Biochemist: How does a nanobody grip a patch where greasy side chains, charged groups and exposed backbone lie side by side? That is the problem posed by this site on the DUF5615 domain-containing protein of Leptonema illini.

The target sequence is MKLLLDSCIGRSAVHYLRSKGLEVVWAVEWGRDPGDKEMLRYAFENDAVLVTLDKDFGELAIVYGVLHAGIIRLTGIKSSEQGPFCKRILEKHPVDLKNRAIITASPDRIRIRLPED

The starting nanobody is QVQLVESGGGLVQAGGSLRLSCAASGISSIYTVMAWYRQDPGKQRALVARILANGRTKYDDSVKGRFTISRDNAKNTVHLQMNSLKPEDTAVYYCNAFDALNNKEYWGQGTQVTVSS

This is the structural model for those sequences.
Amino acid sequence: MKLLLDSCIGRSAVHYLRSKGLEVVWAVEWGRDPGDKEMLRYAFENDAVLVTLDKDFGELAIVYGVLHAGIIRLTGIKSSEQGPFCKRILEKHPVDLKNRAIITASPDRIRIRLPED
Amino acid sequence: QVQLVESGGGLVQAGGSLRLSCAASGISSIYTVMAWYRQDPGKQRALVARILANGRTKYDDSVKGRFTISRDNAKNTVHLQMNSLKPEDTAVYYCNAFDALNNKEYWGQGTQVTVSS
């Protein structure tokens, strides 16, 4: 499973996820701000689950059907916990993400939305 | 610059079929909602059908079961298959594209559909 982590996801999360054998592309390593268009295009074209703090990607997918390969939005999760939290989501919800779910996660709850919803 | 080029309109007898096509350029299918509208003389354009990038559709009640909207994201085209045509389907049909990322709407030039008794 390939992950695309947006620029707001911390370096500790990237290191943690890579240490667990996951394929991680981190937008900071592109050397420039790619913008939403490039992030969405890359995620869809490469079947990469997009990991973000920004609610806008999920809203675009739900309201307007924008194409993606699954979205994990982390909210209220400190940078040191972003990696472990993301890994738990990947372990518990791999079928939902393969079905292009939008998963919003906070310390207290996980919400899963499918394209049909 | 975004361009929408419609084709497939014309004159057809009641009960017949037409297939409208719209080719989009200058805009990405990943984040674009495509639609067909109709306009009667002296009236505002009315939604006939729309299709999200992910394939989710919506139809006006008067055309459900007779018309089918479809899209080919690789070719950036949208189609309206119009079956069991009635004289009241006579109108100018417009292709519409909505760029969900930039919140911008685009229109084609329109194509005349005329259904004779």

Structural biologist: Every structure and binding effect I describe is predicted by a model, and none is an experimental result. Numbering runs sequentially along each chain, not by an antibody scheme. Each variant makes one swap in the baseline, the best binder so far.

Biochemist: What does V33Y do, in CDR1?

Structural biologist: Predicted affinity falls. The binder's valine rests against target Y64, whereas the tyrosine variant cannot be placed reliably. A ring may be too bulky here, so valine stays.

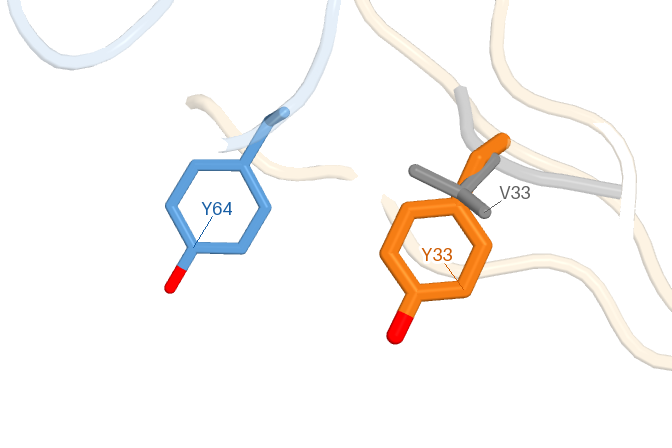
V33Y beside target Y64, with the old side chain gray, the new one orange and target residues blue. Throughout, dashed lines are the polar contacts of just the one model drawn; the text follows the consensus of the predictions, so the two can differ.

Biochemist: And A100D, in CDR3?

Structural biologist: Predicted affinity falls sharply. Alanine also lies against target Y64, and with aspartate no dependable binding arrangement emerges. Burying a charge beside that ring would probably be costly. Alanine remains.

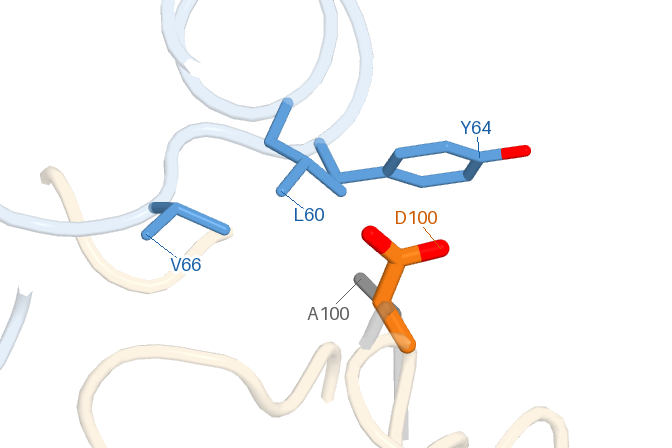
A100D laid onto the earlier design's pose, with target L60, Y64 and V66.

Biochemist: What about N103K, further along CDR3?

Structural biologist: Predicted affinity rises, and this becomes the baseline. Asparagine has no lasting contact, while lysine reaches target Y64. Its long hydrocarbon stem plausibly lies along the ring, leaving the charged tip in water.

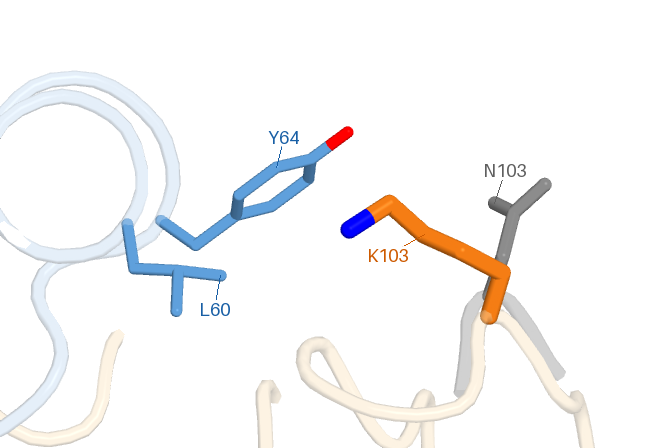
N103K with target L60 and Y64.

Biochemist: How does Y31R fare in CDR1?

Structural biologist: It lowers predicted affinity. Arginine touches target K37 and V66 just as tyrosine does, but brings a positive charge close to that lysine. Repulsion is the likely cost, and the swap is dropped.

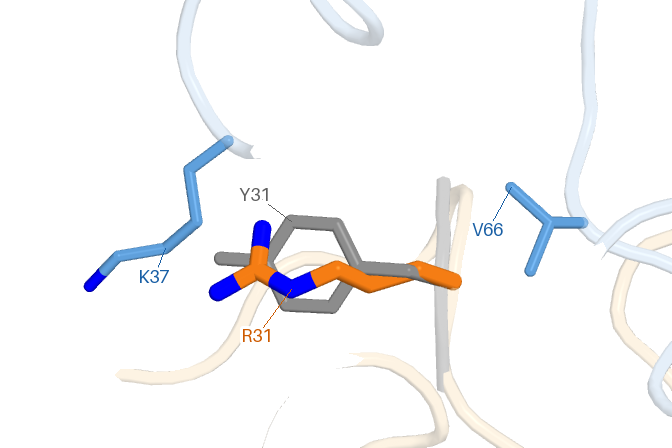
Y31R with target K37 and V66.

Biochemist: And L101R, in CDR3?

Structural biologist: There is a large fall in predicted affinity. Leucine nestles among target D36, K37, L40 and L60. Arginine keeps only K37 of these and forms a salt bridge with target E38, while binder Y31 gains a hydrogen bond to the K37 backbone. The polar gains apparently cannot repay the lost hydrophobic packing, so leucine stays.

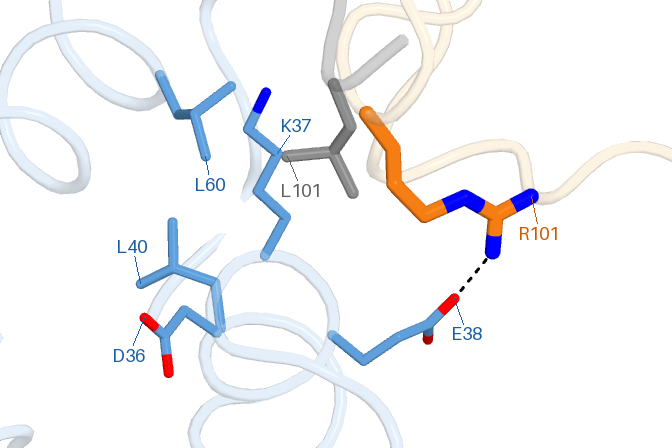
L101R with target D36, K37, E38, L40 and L60.

Biochemist: What happens with F98I, in the same loop?

Structural biologist: Predicted affinity holds about level. Phenylalanine leans on target Y64 and isoleucine finds no steady partner, but binder D99 gains a salt bridge with target K37. Loss and gain may cancel. The baseline keeps phenylalanine.

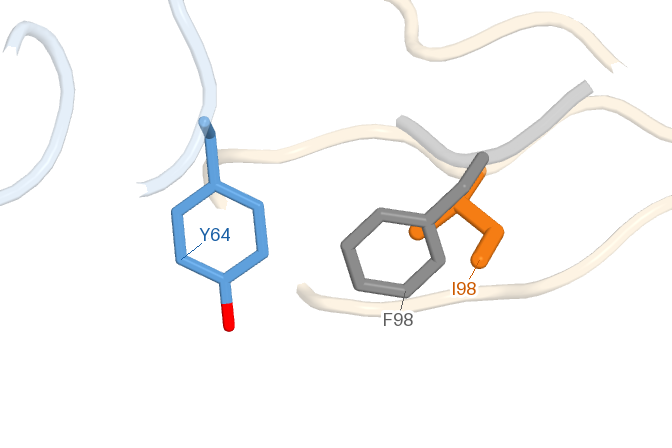
F98I with target Y64.

Biochemist: Back in CDR1, what about Y31F?

Structural biologist: Predicted affinity falls steeply. Tyrosine sits against target K37 and V66, but without its hydroxyl the binder's placement becomes uncertain. That suggests the ring's polar edge matters, although no hydrogen bond in the baseline's contacts explains it. The swap is discarded.

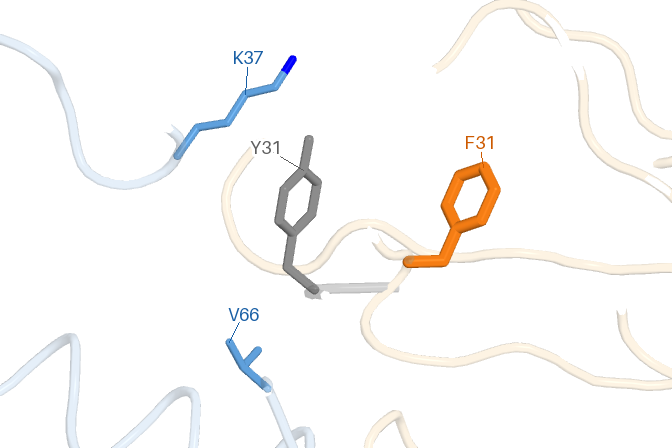
Y31F laid onto the earlier design's pose, with target K37 and V66.

Biochemist: And Y31W?

Structural biologist: This raises predicted affinity. Tryptophan retains target K37 and V66 and extends to L40 and R41 on the helix. The broader ring probably covers more nonpolar surface, including the lysine and arginine stems, while still offering a polar NH. W31 joins K103 in the baseline.

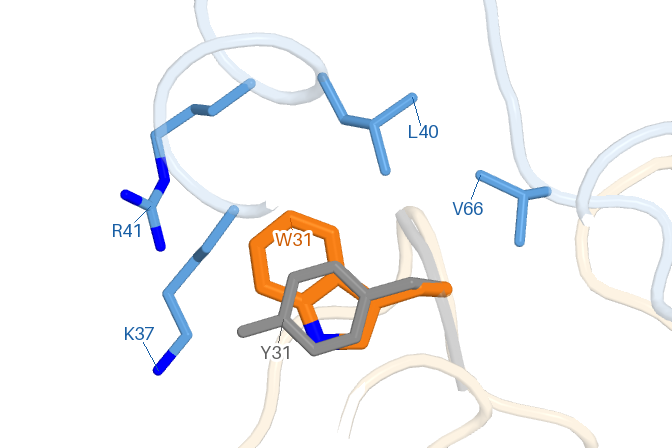
Y31W with target K37, L40, R41 and V66.

Biochemist: What does N54Y do, in CDR2?

Structural biologist: Predicted affinity falls a long way. Both residues touch target G65 and form a hydrogen bond with it, backbone to backbone, so the contacts do not explain the loss. Asparagine is retained.

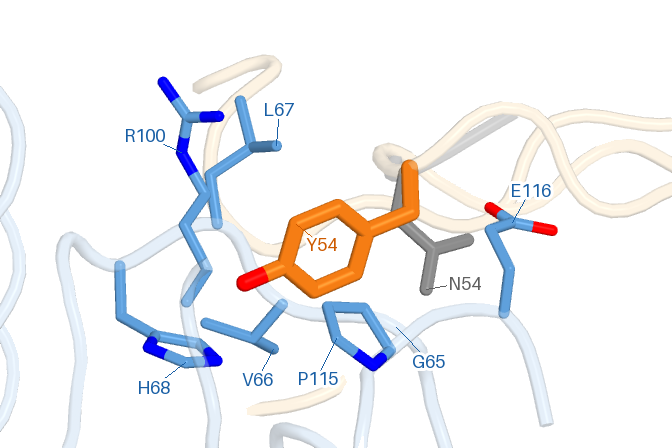
N54Y with target G65, V66, L67 and surrounding residues.

Biochemist: And R56K, also in CDR2?

Structural biologist: Predicted affinity is essentially unchanged. Arginine only grazes target E116, whereas lysine forms a salt bridge with it. Such a pair may earn little more than it costs to pull both charges from water. Arginine stays.

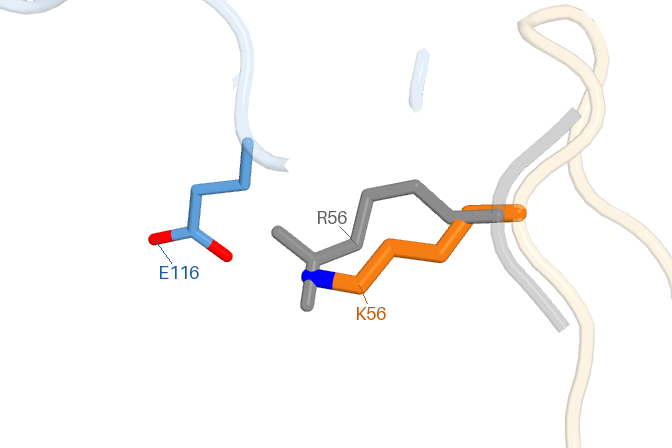
R56K with target E116.

Biochemist: How about K103F, in CDR3?

Structural biologist: The result is a fall in predicted affinity. Phenylalanine meets target Y64 as lysine does, so touching that ring is not sufficient. Lysine's flexibility or charge may suit the spot better, and it is kept.

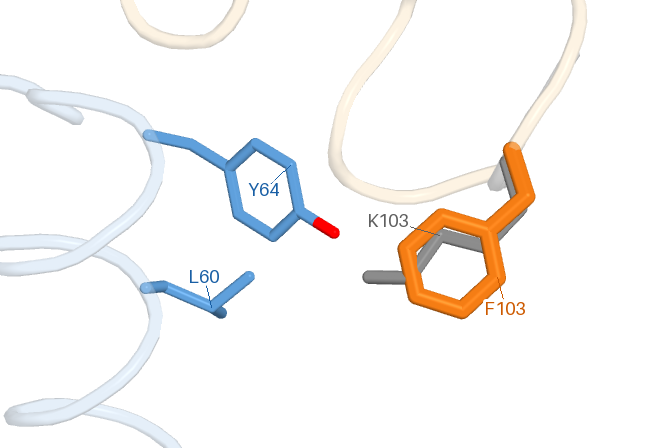
K103F with target L60 and Y64.

Biochemist: What comes of S29N, in CDR1?

Structural biologist: Predicted affinity hardly moves. Either residue merely brushes target L67, so this looks like an exchange of small polar groups at the rim. Serine remains.

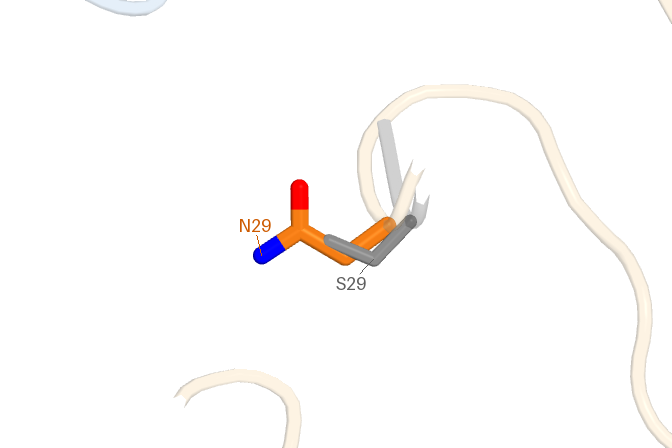
S29N, with no target residue near enough to draw.

Biochemist: Returning to CDR2, what about N54V?

Structural biologist: Predicted affinity falls, and valine is not adopted. The packing and backbone hydrogen bond with target G65 survive, but binder V33 loses touch with target Y64. Perhaps the branched side chain shifts how the loops sit.

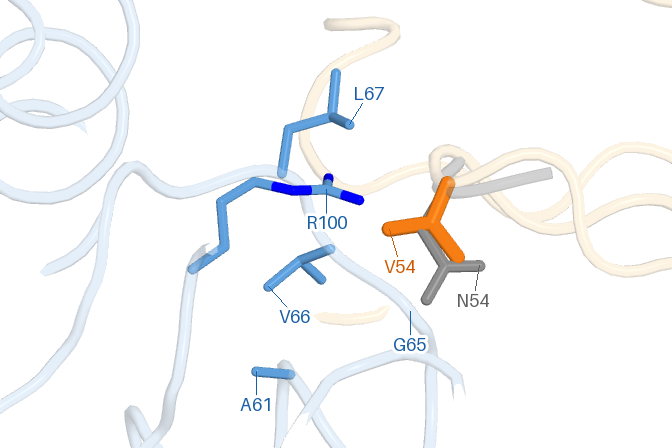
N54V with target A61, G65, V66, L67 and R100.

Biochemist: And N54I?

Structural biologist: That too lowers predicted affinity, with the same contacts to target G65 intact. Asparagine adopts turn geometries that tyrosine, valine and isoleucine find less comfortable, which could account for all these losses, though that is an inference. The baseline is unchanged.

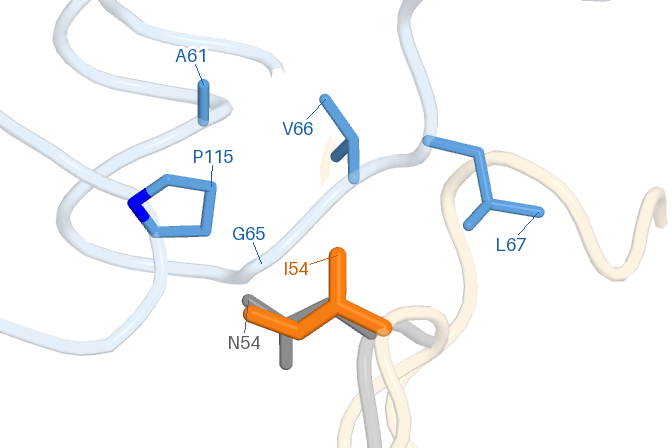
N54I with target A61, G65, V66, L67 and P115.

Biochemist: What does N102D do, in CDR3?

Structural biologist: It brings a rise in predicted affinity. Asparagine scarcely reaches target K37, while the similarly sized aspartate forms a salt bridge with it, and binder D99 now does so too. Matching the lysine's charge without adding bulk is the likely benefit. D102 enters the baseline.

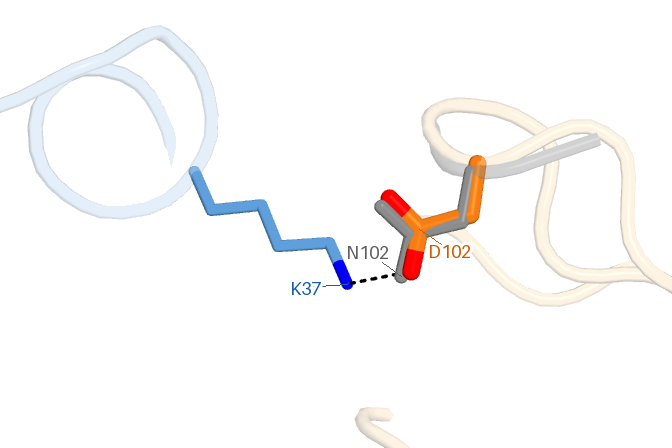
N102D with target K37.

Biochemist: How does L52Y fare in CDR2?

Structural biologist: Predicted affinity stays about the same. Leucine covers target Y64 and G65. Tyrosine keeps only Y64, while binder R56 gains a hydrogen bond to the backbone of target V63. The trade seems even, and leucine stays.

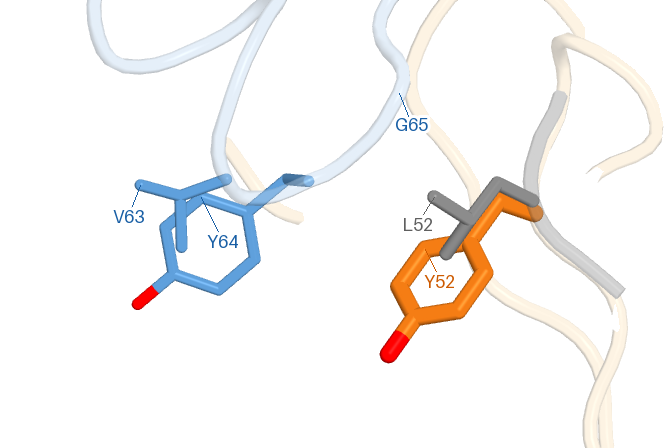
L52Y with target V63, Y64 and G65.

Biochemist: And W31I, in CDR1?

Structural biologist: Predicted affinity falls heavily. Isoleucine holds none of tryptophan's contacts with target K37, L40, R41 and V66. Neighbouring binder I30 also loses target R41 and F44 and its backbone hydrogen bond with L67. New packing of binder L101 on target V66, and binder D102 on target K37, does not compensate. Tryptophan appears to seat this part of CDR1, and it remains.

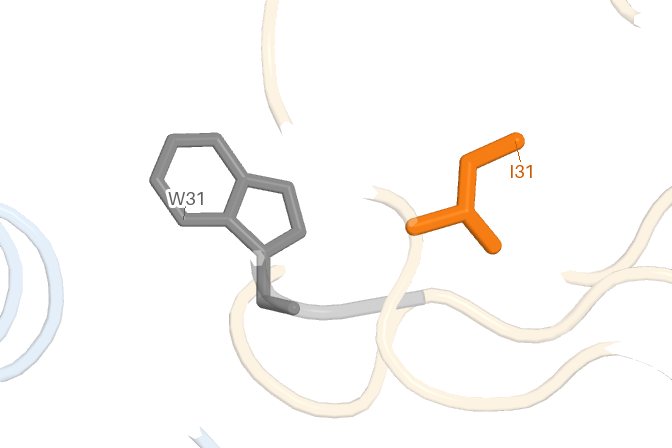
W31I with the old binder laid onto the new pose and no target residue near enough to draw.

Biochemist: What about L52I, in CDR2?

Structural biologist: Predicted affinity falls, so leucine is kept. Both isomers touch target Y64 and G65, leaving no explanation in the contacts. Since tyrosine is tolerated, isoleucine's branching next to the backbone may be the difficulty.

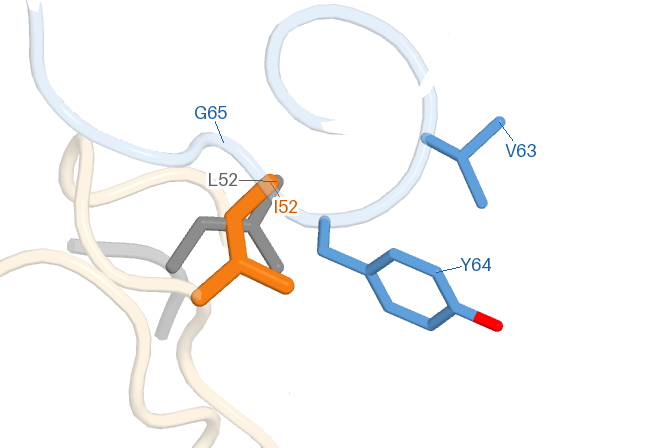
L52I with target V63, Y64 and G65.

Biochemist: And A53V, next door?

Structural biologist: The fall in predicted affinity is large. Alanine touches target L67. Valine adds target G65 and V66 and a backbone hydrogen bond with Y64, but binder L52 loses target G65. The extra bulk may push the loop into a poorer fit despite the added contacts. Alanine stays.

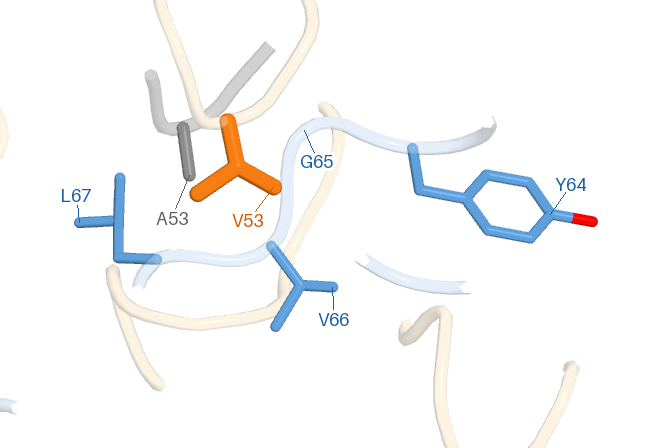
A53V with target Y64, G65, V66 and L67.

Biochemist: Which design comes out best overall?

Structural biologist: The one carrying Y31W, N102D and N103K. Its predicted affinity is far above the starting nanobody's, and its interface is modelled with confidence.

Its sequence is QVQLVESGGGLVQAGGSLRLSCAASGISSIWTVMAWYRQDPGKQRALVARILANGRTKYDDSVKGRFTISRDNAKNTVHLQMNSLKPEDTAVYYCNAFDALDKKEYWGQGTQVTVSS

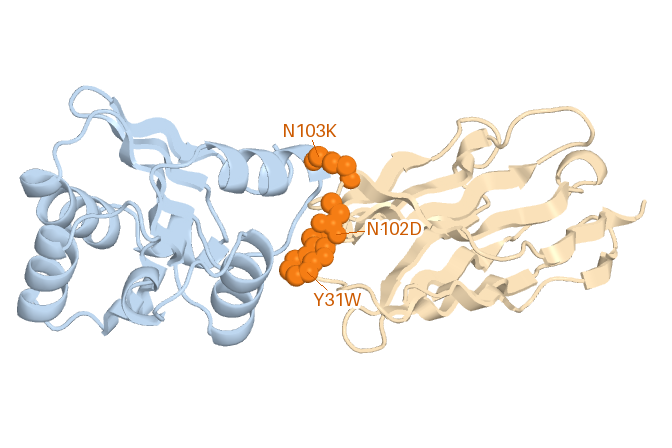
The whole final complex, with the target pale blue, the binder pale orange and side chains that differ from the start as orange spheres.

Biochemist: So what does this target want from a binder?

Structural biologist: In CDR1, the predictions favor a broad aromatic ring with a polar group at position 31. Tryptophan does best, spanning target K37, L40, R41 and V66. Beside it, binder I30 lies against target R41, F44 and L67 and bonds to the L67 backbone.

In CDR2, they favor a small alanine at 53 and asparagine at 54, whose backbone pairs with target G65. Position 52 accepts leucine or tyrosine, and 56 accepts lysine or arginine, the latter bonding to the backbone of target I62 in the final model.

In CDR3, they favor hydrophobic L101 against target L40 and L60, with acidic D99 and D102 meeting target K37. Binder V33, L52, F98 and A100 gather around target Y64, though isoleucine can replace F98. Lysine is preferred at 103, but its contact with that tyrosine is not a steady feature of the final model, so its role is uncertain.

The predictions argue against arginine at binder positions 31 and 101, near target K37, and against a purely hydrophobic residue at 31, an acid at 100, extra bulk at 33 or 53, a ring at 54 or 103, and branching next to the backbone at 52 or 54. An added salt bridge or hydrogen bond does not by itself raise predicted affinity, particularly when existing packing is lost in exchange.